# Mutating a minibinder against a Pucciniales glutathione-specific gamma-glutamylcyclotransferase

The target, glutathione-specific gamma-glutamylcyclotransferase from Pucciniales (possibly one domain of it): MAIDRIFGYGSLIWKPPPFVTGRTPCYVKGYTRRFAQFSHDHRGTPENPGVVVTLVPNSEWLNLPGADEYPSRLVWGVMYTIDPNHAEEVHAYLDEREKDGYELMEVDVFVIKDGQEECYGKSSIYVGHTTNPSFCRPTKLEELASRIHKSIGPSGPNKEYLYHLKREVEALCPEANDPYLSDLEGLVKQLDQTSCSSALRD

The starting minibinder, 82 residues long: MDKELAKLLEEILEYAYEKGIPFVSVYDKDGKQYSFDVKYEIEKIKSGSDDAVESLLEKIKKELGEDISLDDVEFILHYFFF

The predicted pose of the binder on its target:
Amino acid sequence: MAIDRIFGYGSLIWKPPPFVTGRTPCYVKGYTRRFAQFSHDHRGTPENPGVVVTLVPNSEWLNLPGADEYPSRLVWGVMYTIDPNHAEEVHAYLDEREKDGYELMEVDVFVIKDGQEECYGKSSIYVGHTTNPSFCRPTKLEELASRIHKSIGPSGPNKEYLYHLKREVEALCPEANDPYLSDLEGLVKQLDQTSCSSALRD
Amino acid sequence: MDKELAKLLEEILEYAYEKGIPFVSVYDKDGKQYSFDVKYEIEKIKSGSDDAVESLLEKIKKELGEDISLDDVEFILHYFFF
């Protein structure tokens, strides 16, 4: 297990773990990044949970009722290298958070170098598996957008998480653009305009 | 300045401990960082070590520079959201 390397695909992209010694933009294969993890305590509340991203294996995602079929099978993110003297301490904390339904796994990570794919070795990832009690099953994208638009938690509005994620993913490289994130952002912003238009009519 | 930074550091440790946050990092404007374990540092304070906070500050200064100031650093309280 590559415990001194952690791949971030959500807020970890812009909010690094402790004890970082290196940061590498890269991607993983065989997974789909989706807003499929309920957030009861950060981007929502127990009464009105928000949703944040997790990774779902492609085969599992395609078998879920209502799952979208966006074509990309690459998940761009950031691999952090952790000081080996502290890597076990970091993972011990993350293992405590696995009681929230995250599973520790190992994956190959890839980079683009001079326009060519290069395998960059292995990294640990933490994923909220489909059997996770907090797994948010697929719904219509408009329904997901409505939840993201309305939910607010101690870390701020759920929509700010989505906007920040999309922006940071796009900043990684041109190939990292994610049509799912773009469409979801568009729907959430559309709800802002609808809410504003309704208020102005009064 | 050291007195002000030590006071802030203690306040951050107490807040992080109360919220169950396990790690804090201090970053300077050049991107250098020093990370520390909240529970470990709080336990040193509670064990009656009068210099626990100053010892932590000295470690931060060793990594980030002896002349750091409150305006030169940022603190990150580590919640892990992937």

The target site includes a largely nonpolar loop made of Pro16, Pro17, Pro18, Phe19 and Val20. Target helices contribute Glu89, Tyr93, Glu96, Arg97 and Glu98, while loop residues Lys15, His42 and Arg43 add further polar groups.

All structures and outcomes here are computed, and none is measured in a laboratory. Each step mutates the parent sequence, meaning the best binder so far. The starting binder cannot be placed confidently on the target.

## Step 1: Phe23 to Leu, Phe36 to Met

Problem: What happens when the binder's first and second strands each lose an aromatic ring?

Solution: With Leu23 and Met36, predicted affinity is lower, so the parent sequence stays. Neither version has a reliable pose, leaving no contacts to explain the difference.

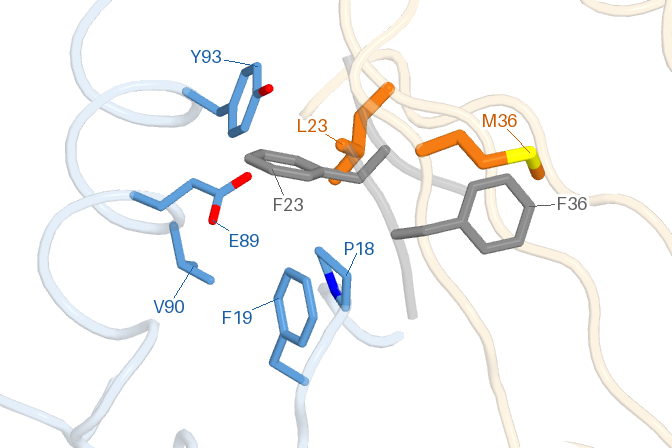
Phe23 to Leu and Phe36 to Met, with old side chains gray, new ones orange, and target residues, including Pro18, Phe19 and Tyr93, blue. Here and below, any dashes link polar atoms that lie close in one sampled model; the description keeps to bonds found in a majority of the models.

## Step 2: Phe80 to Tyr

Problem: Does adding a hydroxyl to this binder loop residue matter?

Solution: Phe80 to Tyr is predicted to bind far more tightly and is carried forward. The complex now has a confident pose, with Tyr80 resting against target Tyr93 and Glu96. Tyrosine plausibly suits this partly aromatic, partly polar surface, but these contacts do not explain so large a gain.

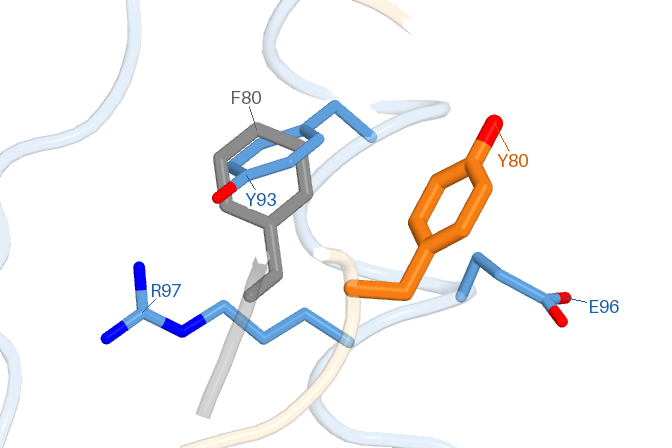
Phe80 to Tyr, with the old binder superimposed on the new pose beside target Tyr93, Glu96 and Arg97.

## Step 3: Gln33 to Ile, Ser35 to Trp

Problem: How does the second strand fare with two hydrophobic replacements?

Solution: Ile33 and Trp35 are predicted to destabilize the complex greatly and are dropped. In the parent sequence, Gln33 touches target Val20, while Ser35 lies against target Pro18 and Phe19 and hydrogen-bonds to the latter's backbone. The variant has no dependable pose. Tryptophan may crowd the loop, though Ile33 could share the blame.

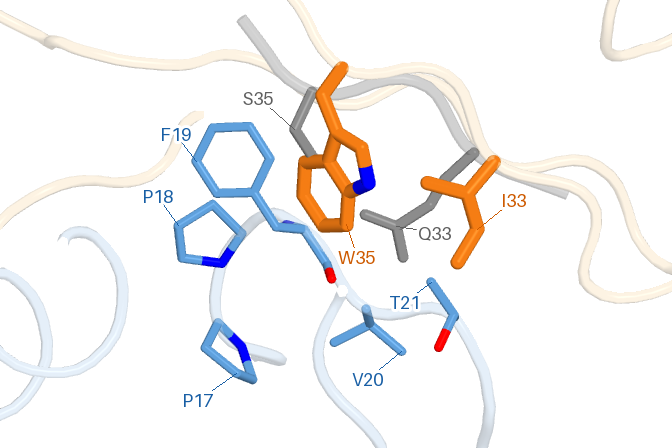
Gln33 to Ile and Ser35 to Trp, with target Pro17 through Thr21.

## Step 4: Ser35 to Asp

Problem: What does a short, acidic side chain do at this strand position?

Solution: Ser35 to Asp is predicted to bind much more weakly, so serine stays. Asp35 keeps serine's contacts, but the binder shifts. Its Phe23 gains contact with target Glu89 and Val90, and its Lys39 forms a salt bridge with that glutamate.

Meanwhile, binder His78 loses its hydrogen bond to the target Pro16 backbone, binder Tyr79 its backbone hydrogen bond to target Tyr93, and binder Tyr80 its contact with target Glu96. These distant losses may outweigh the gains.

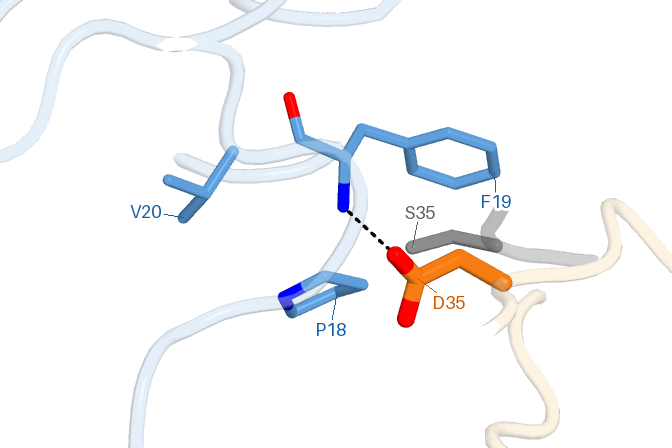
Ser35 to Asp, with target Pro18, Phe19 and Val20.

## Step 5: Phe23 to Glu, Phe82 to Arg

Problem: What follows when charges replace rings in the first strand and at the C-terminus?

Solution: Predicted affinity is far lower with Glu23 and Arg82, and neither is kept. The parent's Phe23 nestles against target Pro18, Phe19 and Tyr93. Its Phe82 meets target Ser11, Val52, Arg97 and Tyr161, and hydrogen-bonds through its backbone to target His42 and Arg43. The variant cannot be placed reliably. Burying glutamate against nonpolar rings is probably costly, but its effect is not isolated.

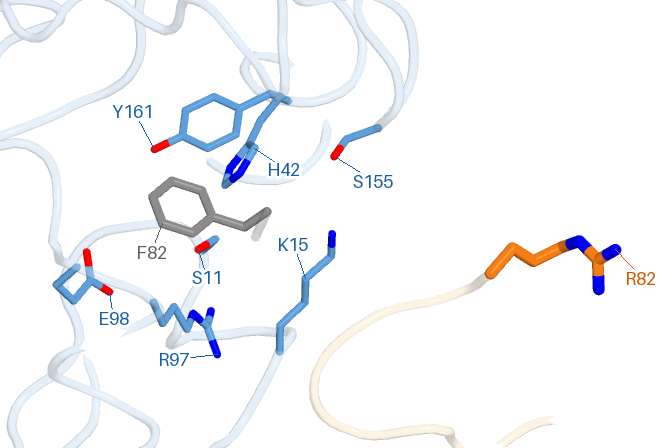
Phe82 to Arg, overlaid on the parent's pose, with target residues including Ser11, Arg97 and Tyr161.

## Step 6: Phe23 to Leu, Tyr79 to Ser

Problem: How do smaller, uncharged residues compare at these strand and loop positions?

Solution: The binder with Leu23 and Ser79 is predicted to bind far worse and is set aside. Its placement becomes uncertain. Tyr79 hydrogen-bonds to target Tyr93 through its backbone, which serine could also do, so suspicion falls on losing the Phe23 ring. Leu23 appears in step 1 too, though never alone.

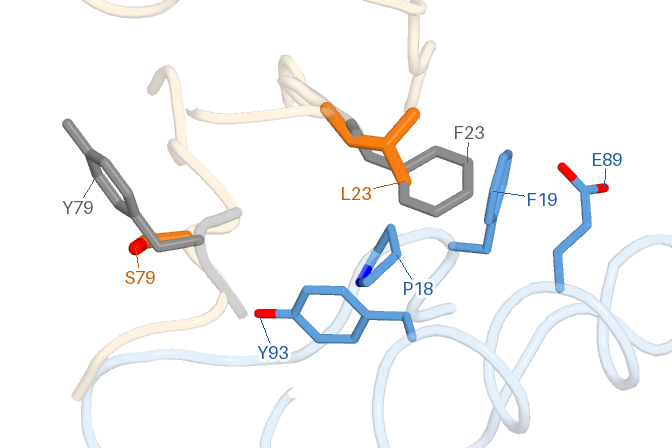
Phe23 to Leu and Tyr79 to Ser, with target Pro18, Phe19, Glu89 and Tyr93.

## Step 7: Tyr80 to Phe, Phe82 to Asp

Problem: What if the binder's tail loses a hydroxyl and ends in aspartate?

Solution: Phe80 and Asp82 leave predicted affinity about the same, and the parent sequence stands. Phe80 still meets target Tyr93 and Glu96, so the hydroxyl seems dispensable for that packing. Asp82 exchanges phenylalanine's contacts for a salt bridge with target Arg43, a hydrogen bond to target Ser155 and another from its backbone to target Lys15. Polar contacts may offset what is lost.

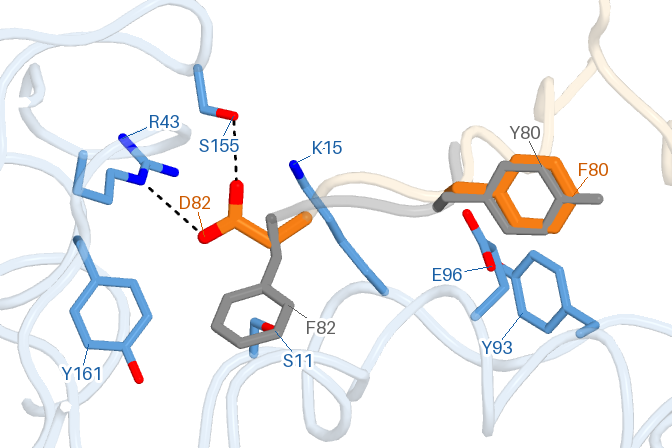
Tyr80 to Phe and Phe82 to Asp, with target residues including Lys15, Arg43, Tyr93 and Glu96.

## Step 8: Ser35 to Phe

Problem: How does an aromatic ring fare opposite the target's proline-rich loop?

Solution: Ser35 to Phe is predicted to destabilize the complex severely and is discarded. No trustworthy pose remains. Phenylalanine cannot reproduce serine's side-chain hydrogen bond to the target Phe19 backbone, and it probably needs more room than is available.

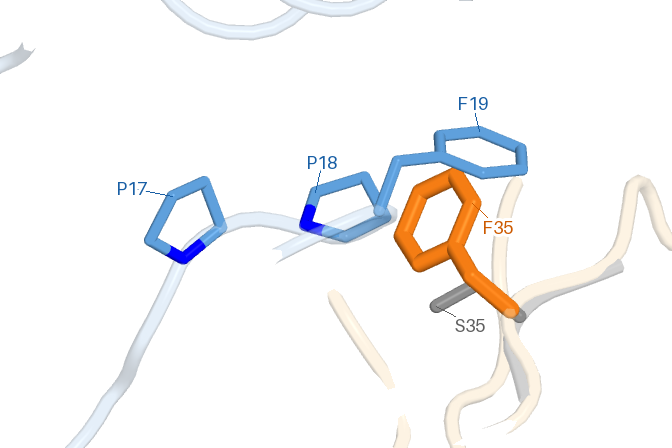
Ser35 to Phe, overlaid on the parent's pose, with target Pro17, Pro18 and Phe19.

## Step 9: Ser25 to Lys, Tyr79 to Lys

Problem: What comes of adding positive charge to the first strand and the tail?

Solution: With both lysines, the binder is predicted to bind far more weakly, so neither is retained. Ser25 only grazes target Pro18, and Tyr79 contributes a backbone hydrogen bond. Crowding at position 25 or repulsion between Lys79 and target Lys15 is conceivable, but the variant's pose is too uncertain to tell.

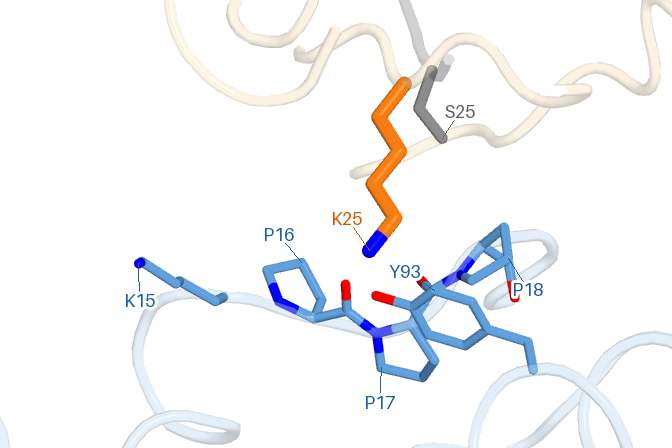
Ser25 to Lys, overlaid on the parent's pose, with target Lys15 through Pro18 and Tyr93.

## Step 10: Phe81 to Gly, Phe82 to His

Problem: What happens when the tail loses one ring and its terminal ring becomes polar?

Solution: Predicted affinity is higher with Gly81 and His82, and both enter the parent sequence. Phe81 leaned on target His42, which Gly81 only brushes. His82 gives up phenylalanine's packing but lies against target Glu98 and Tyr102, hydrogen-bonding to Glu98 and the target Arg97 backbone. Its own backbone bonds to target Lys15 and Arg43. Glycine's flexibility may help histidine reach these partners, although their contributions cannot be separated.

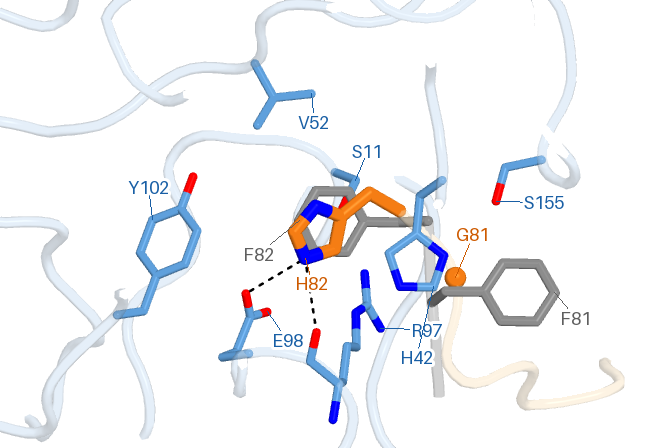
Phe81 to Gly and Phe82 to His, with target residues including His42, Arg97, Glu98 and Tyr102.

## Step 11: Phe23 to Val, Tyr79 to Arg

Problem: How does a small branched residue in the first strand combine with a basic one in the tail?

Solution: Val23 with Arg79 is predicted to bind much worse, leaving the parent sequence unchanged. The pose is unresolved. Valine may be too short to span target Pro18, Phe19 and Tyr93 as Phe23 does, and target Lys15 may repel the arginine.

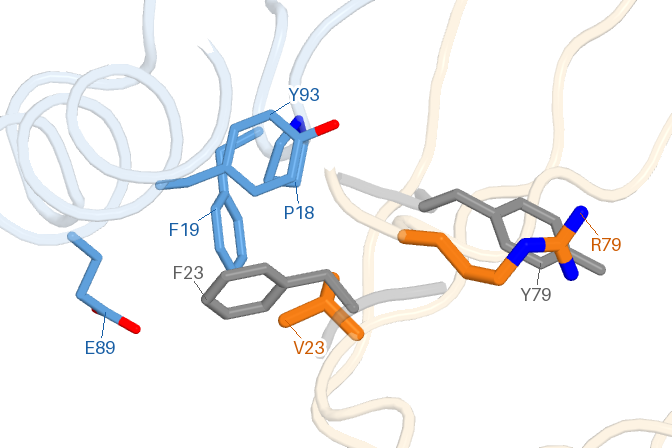
Phe23 to Val and Tyr79 to Arg, with target Pro18, Phe19, Glu89 and Tyr93.

## Step 12: Gly81 to Glu

Problem: What does an acidic side chain do in place of the tail's glycine?

Solution: Gly81 to Glu lowers predicted affinity sharply, so glycine remains. Gly81 lightly touches target Lys15, His42, Arg97 and Ser155, yet glutamate yields no reliable pose despite the nearby positive charges. Since phenylalanine was accommodated here earlier, the tail may need glycine's size or flexibility specifically when it ends in His82.

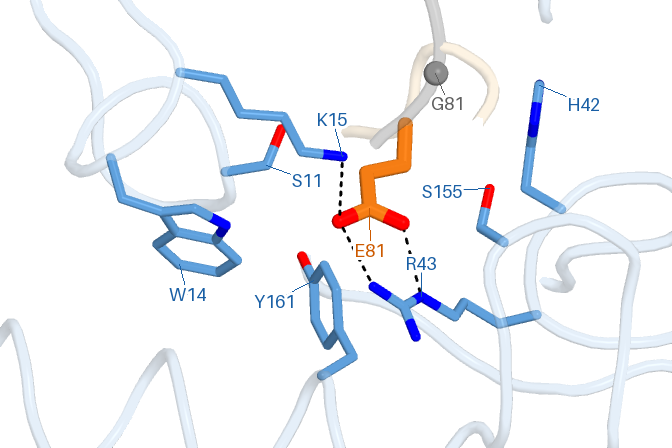
Gly81 to Glu, with target residues including Lys15, His42, Arg43 and Ser155.

## Step 13: Asp37 to Asn, Tyr79 to Asp

Problem: What if the second strand loses a negative charge and the tail gains one?

Solution: Asn37 and Asp79 are predicted to stabilize the complex and are carried forward. Asp37 sat near the like charge of target Glu89, which neutral Asn37 merely skims. Asp79 retains the backbone hydrogen bond to target Tyr93 and adds a salt bridge with target Lys15. Relieved repulsion, added attraction or both could account for the gain.

Elsewhere, binder Phe23 reaches target Glu89, and the backbone bond to target Lys15 passes from binder His82 to Gly81.

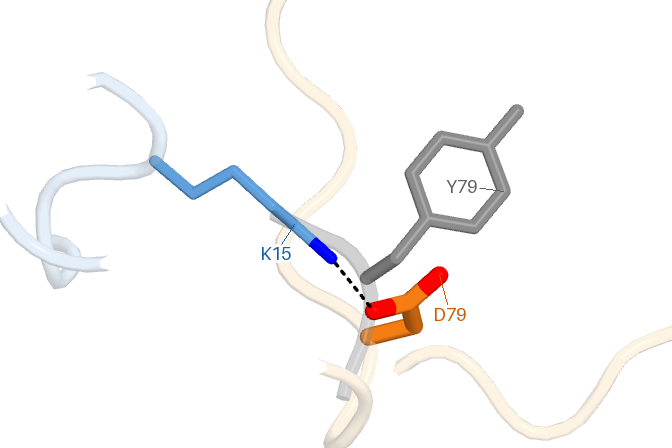
Tyr79 to Asp, with target Lys15.

## Step 14: Tyr27 to Phe, Ile76 to Met

Problem: Do conservative mutations in the first and third strands matter?

Solution: With Phe27 and Met76, the binder is predicted to bind about equally well, and neither is adopted. Position 27 stays marginal, while Met76 contacts target Pro16 more fully than isoleucine did. Binder Asn37 gains a hydrogen bond to target Glu89, and binder Gln33 switches its bond from the backbone of target Val20 to that of Pro17. These adjustments bring no evident net benefit.

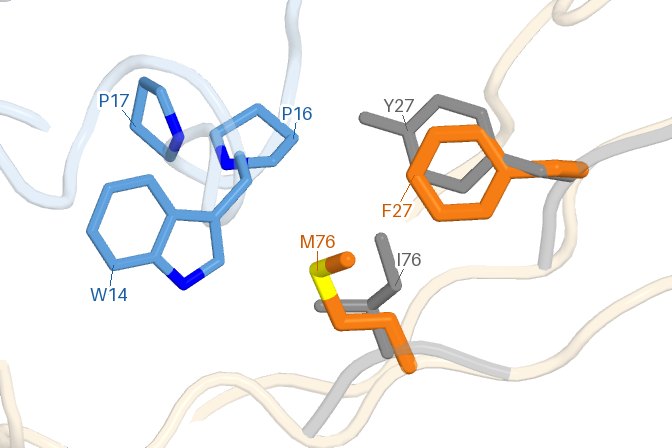
Tyr27 to Phe and Ile76 to Met, with target Trp14, Pro16 and Pro17.

## Step 15: Ser35 to Val, His78 to Leu

Problem: How do aliphatic side chains compare with polar ones in the second strand and tail?

Solution: Val35 and Leu78 make predicted affinity much lower and are rejected. The parent's His78 fits against target Pro17, Pro18 and Tyr93 and hydrogen-bonds to the target Pro16 backbone, much as Ser35 bonds to target Phe19. Neither new side chain can form such bonds, which may explain why no clear pose emerges.

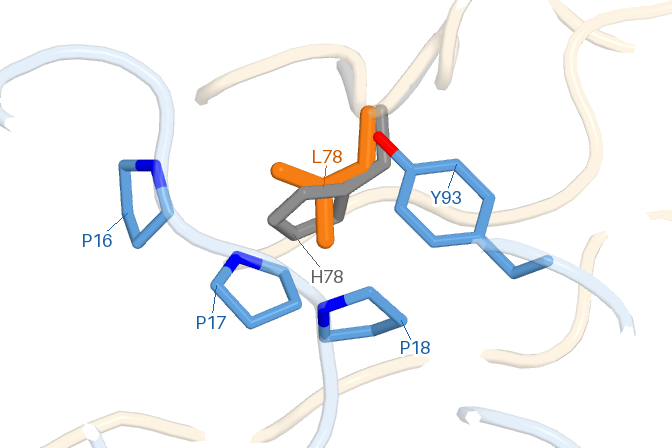
His78 to Leu, overlaid on the parent's pose, with target Pro16, Pro17, Pro18 and Tyr93.

## The resulting binder

The best design comes from step 13 and is predicted to bind far better than the start. It carries Asp37 to Asn, Tyr79 to Asp, Phe80 to Tyr, Phe81 to Gly and Phe82 to His, and its interface is modelled confidently.

Its sequence: MDKELAKLLEEILEYAYEKGIPFVSVYDKDGKQYSFNVKYEIEKIKSGSDDAVESLLEKIKKELGEDISLDDVEFILHDYGH

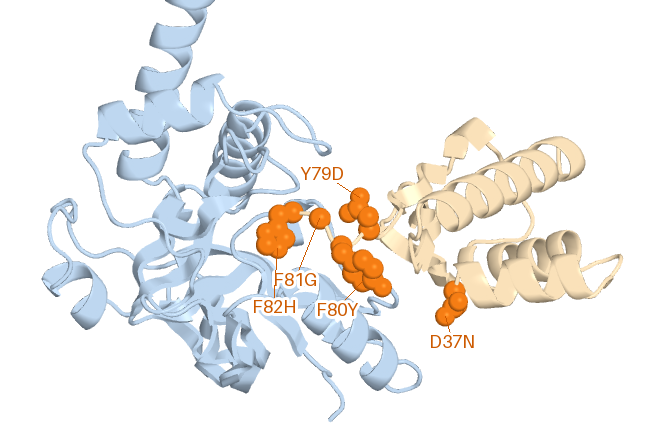
The whole final complex, with the target pale blue, the binder pale orange and side chains that differ from the start as orange spheres.

## What this target wants

Along the target's proline-rich loop, the predictions favor close packing combined with hydrogen bonds to the backbone. On the binder, that means small, neutral Ser35, polar Gln33 and His78, and aromatic Phe23, which also reaches target Tyr93. Of these, only Ser35 is tested alone.

In the binder's tail, they favor Tyr80 against target Tyr93, Glu96 and Arg97, and flexible Gly81 followed by His82 bonding to target Arg97 and Glu98. They also favor pairing acidic Asp79, near target Lys15, with neutral Asn37, near target Glu89.

The predictions argue against bulk or negative charge at binder position 35 and glutamate at 81. With less certainty, because the mutations come in pairs, they also disfavor replacing Phe23 or His78 and putting positive charge at 25 or 79.